User: What surface of the target does this nanobody cover? The target is a DUF4919 domain-containing protein from Flavobacteriales.

Target sequence: MSENDKKLIPYFQSKDLKKSDYAEIIKISNASLKEFPLNLRVMNFLGYIYHLDGNEAMANKVSHNFYGLFSAIFSSGDGRDCKTGFHVISVSHEYVVMNMLELEIASQGLSGDCDYLSLPKDKYKLPGVYFNITKLKEKGFDF

Starting nanobody: DVQLQASGGGSVQAGGSLRLSCVASQNGFLNYIMGWYRQVPGSQRERVALISFDFAIYAGSVEGRFTISRDNAKNSIYLQMNNLKPEDSAVYYCRATRGPIYWGQGTQVTVSS

Folding the sequences together gives this model.
Amino acid sequence: MSENDKKLIPYFQSKDLKKSDYAEIIKISNASLKEFPLNLRVMNFLGYIYHLDGNEAMANKVSHNFYGLFSAIFSSGDGRDCKTGFHVISVSHEYVVMNMLELEIASQGLSGDCDYLSLPKDKYKLPGVYFNITKLKEKGFDF
Amino acid sequence: DVQLQASGGGSVQAGGSLRLSCVASQNGFLNYIMGWYRQVPGSQRERVALISFDFAIYAGSVEGRFTISRDNAKNSIYLQMNNLKPEDSAVYYCRATRGPIYWGQGTQVTVSS
Repeated sequence: MSENDKKLIPYFQSKDLKKSDYAEIIKISNASLKEFPLNLRVMNFLGYIYHLDGNEAMANKVSHNFYGLFSAIFSSGDGRDCKTGFHVISVSHEYVVMNMLELEIASQGLSGDCDYLSLPKDKYKLPGVYFNITKLKEKGFDF
Repeated sequence: DVQLQASGGGSVQAGGSLRLSCVASQNGFLNYIMGWYRQVPGSQRERVALISFDFAIYAGSVEGRFTISRDNAKNSIYLQMNNLKPEDSAVYYCRATRGPIYWGQGTQVTVSS
């Protein structure tokens, strides 16, 4: 986790974000995206902060990038089997997907070449979600 | 901020069907995780269904009977409720989230035996 990502943690968890925080959040978020351009969590948050700040042009621009990557993940499979698992380039993308769907994770493990995030049996008929990690070739990104 | 307008509730006999609709008032609808929740008096709201793009997840009690769908051109989600049971009677709320949570006004569903 980068230093910029560490600085964002209190803001991610805040229930009472202030207008006075927006400029600092935007600054840190843009620095974080320079280090990891495909950071879904930061993209989503930055888009939301631009929206709160009334900057709809930048909110839409960042959200377009987020939507593009998020939709590519969902179009890559159905998450129901290792062969049809959602394709991601980072474990952090798996957690963003589960968090955005409000899916509680019971356990995490490997199933062959796939990550498998199991769901609580008592809450869902769906037993879990499969992901396939595609590492970027030259840089070995492990986000 | 997003405003949500839910409609389509009503009274039906057990085994019947209803279709709920929820219209979002704001641009950027595509970036929200949308869903339906329901509540009976004296209980907490419970999740019925969520949808992101084409991926949907359902509560076990409704899976196979309810279908959530999304029409991005109309900024709308729907809940097709088939084979309704008396225990499905509740106030149904649509919800949007992109971090913060936004709720629509409830629409009553009543299923008589």

Model: It covers a largely hydrophobic patch, including the target's helical F70, F74 and L101, with charged E102 on an adjoining loop. All structures and binding effects here are computed, not measured. Numbering runs sequentially along each chain, without an antibody scheme. Swaps are in the binder, each made on the best design so far, the parent sequence.

User: What does I101T in CDR3 do?

Model: Predicted binding is essentially unchanged. Neither isoleucine nor threonine keeps steady contact with the target, which may explain the indifference. The binder's F53 loses touch with target F70, and the parent sequence stays.

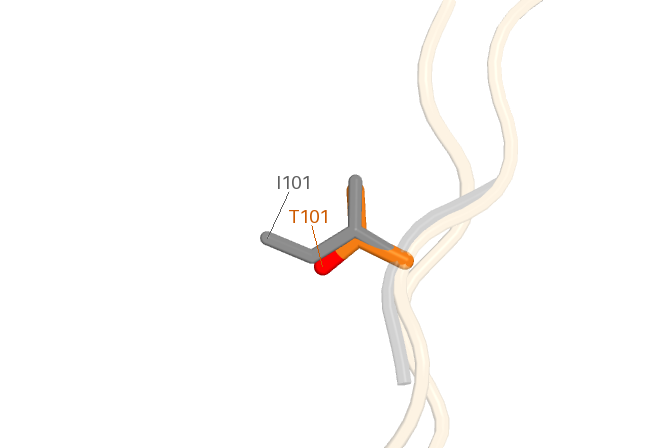
I101T, with the old binder laid onto the new pose, old side chain gray and new orange; target residues, blue in these close-ups, are too distant to appear. Dashes in these pictures mark polar contacts in a single prediction; a bond that most other predictions lack is treated as absent in the text.

User: And P100H, next door?

Model: Predicted binding stays about level, so the swap is dropped. Proline rests against the target's Y48, and histidine reaches H51 as well, apparently to little benefit.

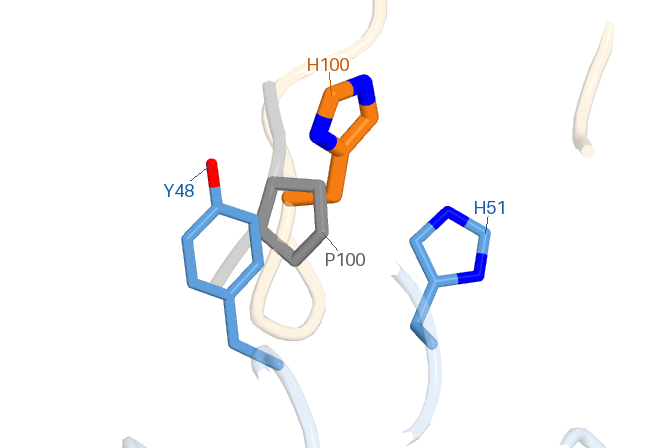
P100H near target Y48 and H51, with the old binder laid onto the new pose.

User: What about S52Y in CDR2 together with P100G?

Model: This step is predicted to improve binding, and both swaps enter the parent sequence. Serine meets only target F74, whereas tyrosine lies against F70 too, while the binder's F53 gives up F70. Glycine loses proline's contact with target Y48. An aromatic ring plausibly suits these phenylalanines, but neither swap can be credited separately.

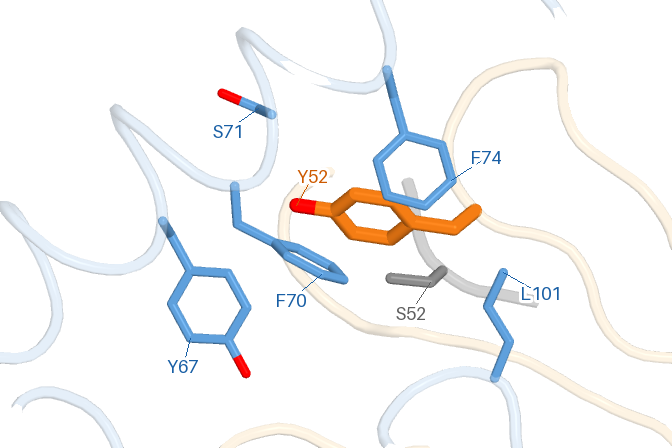
S52Y among target Y67, F70, S71, F74 and L101.

User: How does I57V in CDR2 fare?

Model: Predicted binding is improved, and valine is kept. Isoleucine touches the target's L103, Y124 and L126; valine retains only L103, while the binder's L50 gains contact with target E102. The smaller side chain may let its neighbours settle, though the contacts give no clear explanation.

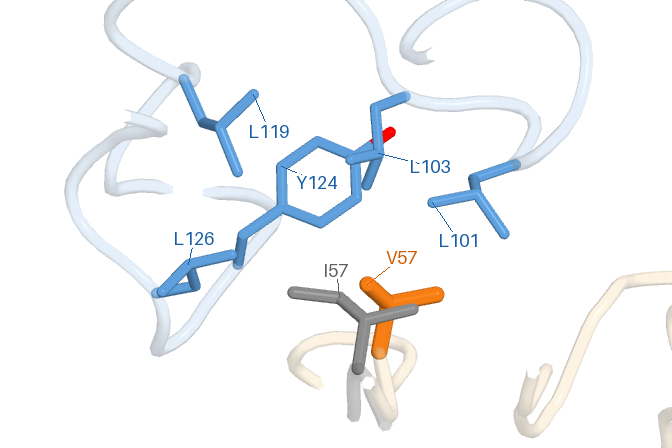
I57V beside target L101, L103, L119, Y124 and L126.

User: Next, Y52N?

Model: It is predicted to impair binding severely, so tyrosine stays. The ring lies across the target's F70, S71 and F74, and with asparagine no reliable pose emerges. A short polar amide probably cannot cover that mostly nonpolar surface.

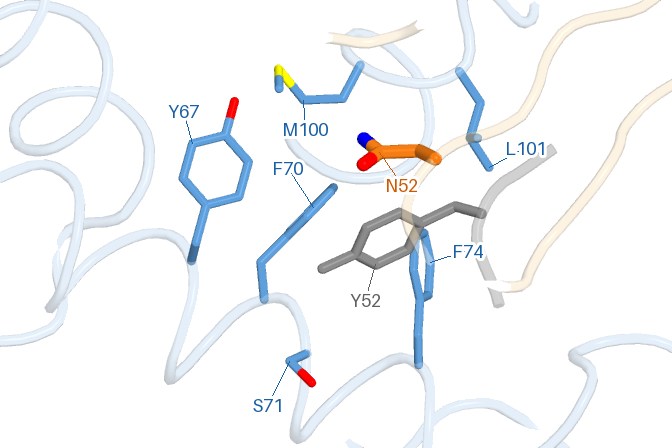
Y52N facing target Y67, F70, S71, F74, M100 and L101.

User: What happens with F55I in CDR2?

Model: Predicted binding is sharply reduced, and the swap is discarded. Phenylalanine nestles among the target's F74, R80, F86, L101 and L126, while the isoleucine variant cannot be placed with confidence. Both are hydrophobic, so the ring's size and flat shape seem to matter.

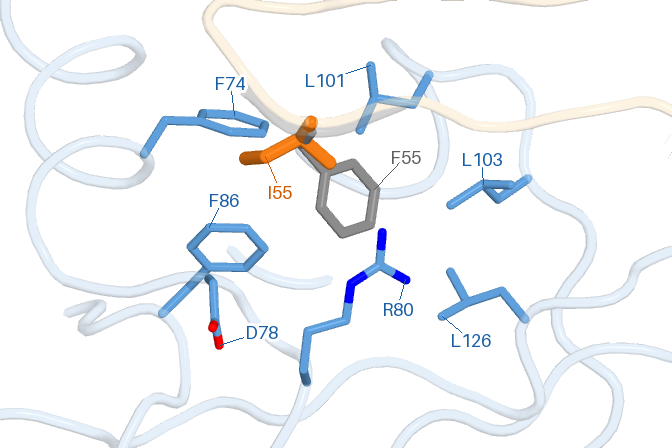
F55I laid onto the earlier pose, amid target F74, D78, R80, F86, L101, L103 and L126.

User: And G99D in CDR3?

Model: Predicted binding hardly moves, leaving the parent sequence as it is. Glycine grazes the target's S63 and Y67. Aspartate sits near the similarly charged target E56, while the binder's R98 gains a backbone hydrogen bond to target Y67. These effects may offset each other.

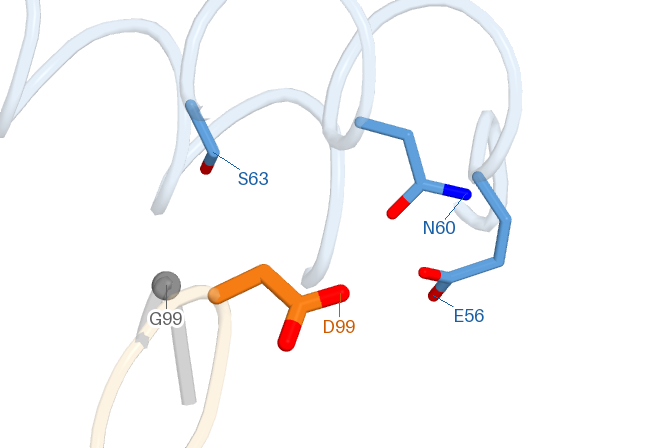
G99D near target E56, N60 and S63.

User: What does R95E in CDR3 do?

Model: The swap is predicted to impair binding and is not kept. Arginine forms a salt bridge with the target's E102. Glutamate puts a negative charge there instead, likely turning attraction into repulsion.

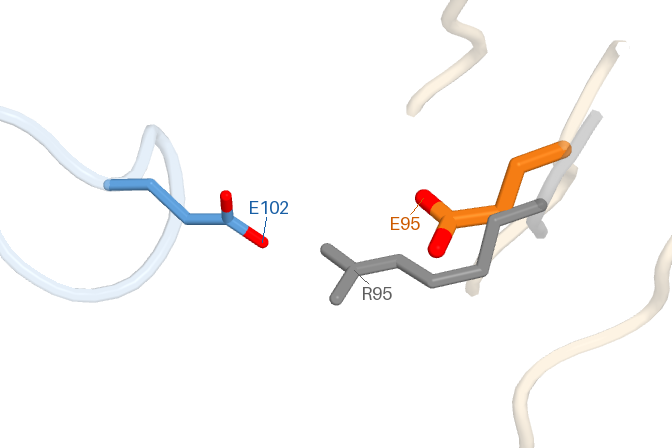
R95E beside target E102.

User: How about F55L with Y58V, both in CDR2?

Model: Predicted binding is greatly reduced, and neither is retained. In the parent sequence, F55 sits in the pocket around target F74 and F86, and Y58 brushes target K123 and Y124. The variant has no dependable pose. Losing the F55 ring is a plausible cause, given F55I, but Y58V may contribute.

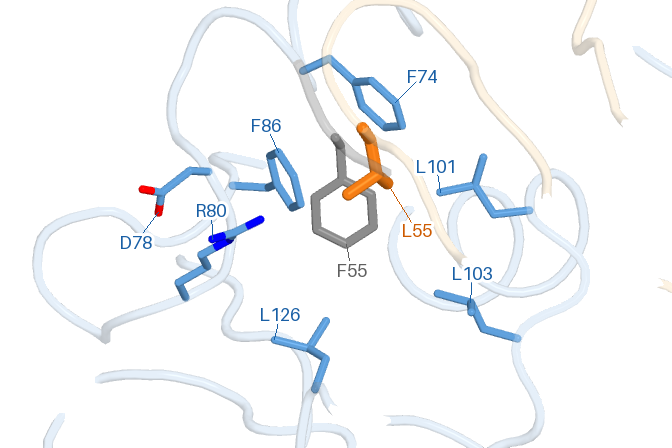
F55L among target F74, D78, R80, F86, L101, L103 and L126.

User: And M34A in CDR1?

Model: It is predicted to improve binding, so alanine joins the parent sequence. Neither residue makes lasting contact with the target, and the contacts do not explain the gain. This position usually faces a nanobody's core, so an indirect effect on loop shape is possible.

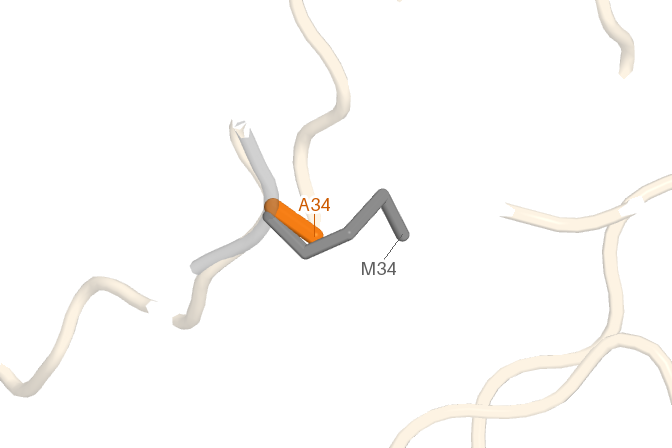
M34A, with no target residue near enough to draw.

User: What if F55L comes with R98Y in CDR3?

Model: Predicted binding falls steeply, and the pair is set aside. Beforehand, F55 contacts the target's F74, F86 and L101, and R98 leans on target Y67; afterwards the pose is uncertain. Both steps containing F55L point to a need for the ring, although neither isolates it.

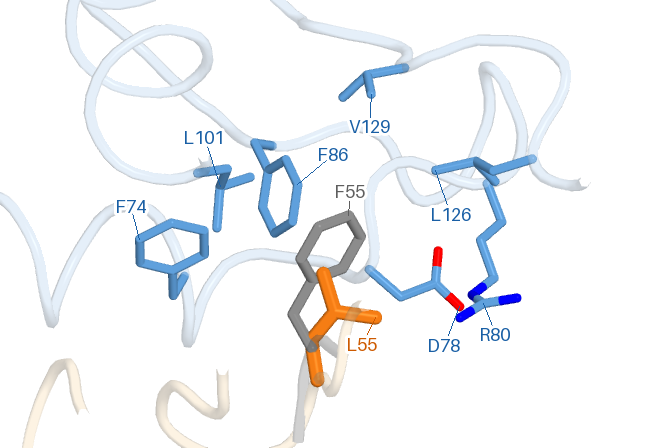
F55L among target F74, D78, R80, F86, L101, L126 and V129.

User: What about A56I in CDR2?

Model: Predicted binding is improved, and the swap carries forward. Alanine only skims the target's R80, whereas the isoleucine's backbone hydrogen-bonds to it. The binder's I33 gains contact with target L101, and its R47 adds a hydrogen bond to that residue's backbone and a salt bridge to target E102. In exchange, binder L50 leaves E102, and binder E63 loses its hydrogen bonds with target K125. The benefit may come from this broader resettling.

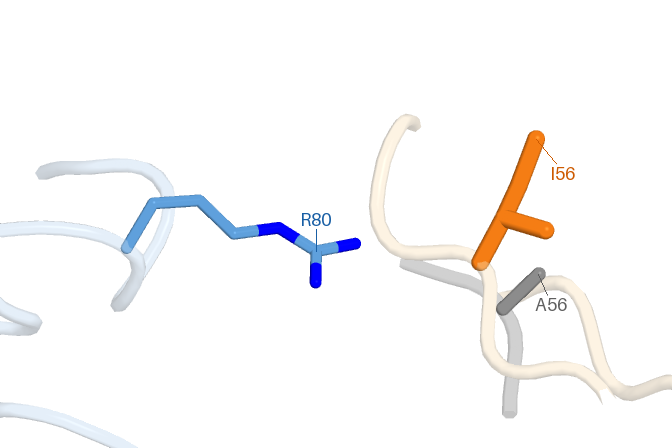
A56I next to target R80.

User: How does F53N in CDR2 turn out?

Model: It is predicted to impair binding heavily, so phenylalanine remains. The ring presses on the target's S71, while asparagine makes only glancing contact with S71, F74 and S75. The binder's I33 also loses target L101. The ring may brace the loop against this helix, doing more than its modest contact suggests.

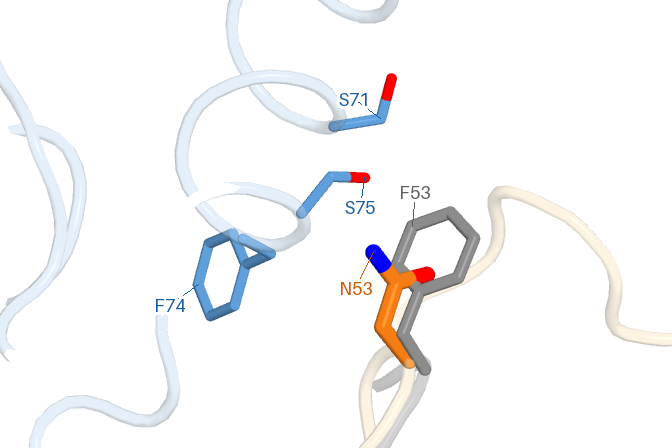
F53N near target S71, F74 and S75.

User: And Y58R combined with R95Y?

Model: Predicted binding is strongly reduced, and the parent sequence stands. Y58 shares a backbone hydrogen bond with the target's K125, and R95 pairs with target E102; the variant yields no trustworthy pose. Tyrosine cannot supply that salt bridge, and arginine at 58 might be repelled by nearby target lysines, but their effects cannot be separated.

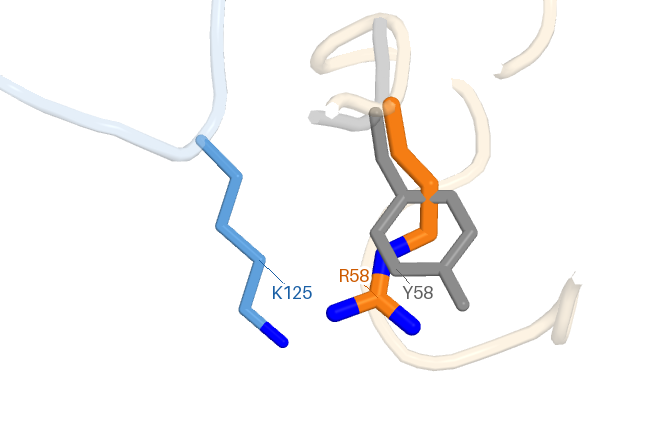
Y58R laid onto the earlier pose, beside target K125.

User: What does A59Y in CDR2 do?

Model: Predicted binding is reduced, so alanine stays. It lightly touches the target's K123, whereas tyrosine lies against target Y124 and hydrogen-bonds to the backbone of target L101. However, binder R47 loses its own bond to that backbone, despite added packing on E102. Binder I33 and F55 also lose target L101 and L103, respectively. The bulky ring seems to displace more useful contacts than it adds.

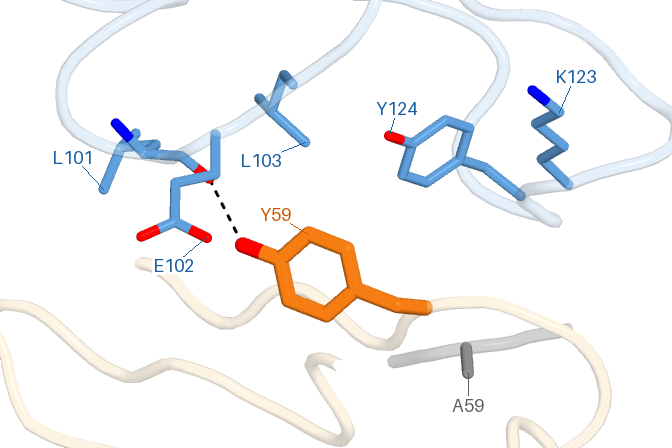
A59Y among target L101, E102, L103, K123 and Y124.

User: Which design is best overall?

Model: The one carrying M34A, S52Y, A56I, I57V and P100G. Its predicted binding is greatly improved over the start, and its interface is modelled confidently.

Final nanobody: DVQLQASGGGSVQAGGSLRLSCVASQNGFLNYIAGWYRQVPGSQRERVALIYFDFIVYAGSVEGRFTISRDNAKNSIYLQMNNLKPEDSAVYYCRATRGGIYWGQGTQVTVSS

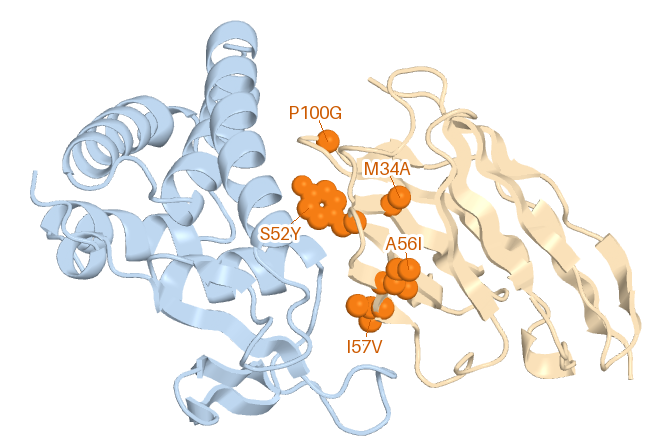
The final complex, target pale blue and binder pale orange, with side chains that differ from the start as orange spheres.

User: So what does this target want from a binder?

Model: The predictions favor aromatic side chains in CDR2: Y52 across the target's F70 and F74, F53 against its S71, and F55 in the pocket lined by its F74, F86, L101, L103 and L126. Binder I33 and L50 add hydrophobic cover over target L101. Target E102 suits positive charges and hydrogen-bond donors, supplied by binder R95, R47 and Y37. Backbone hydrogen bonds from binder I56, Y58 and G60 reach target R80, K125 and K123.

Around this core, the predictions favor isoleucine at binder position 56, compact valine at 57, and alanine at 34 and 59. The single swaps at 99 to 101 matter little. They disfavor small polar residues at 52 or 53, an aliphatic replacement at 55, negative charge at 95, and a bulky ring at 59, even when it brings new contacts.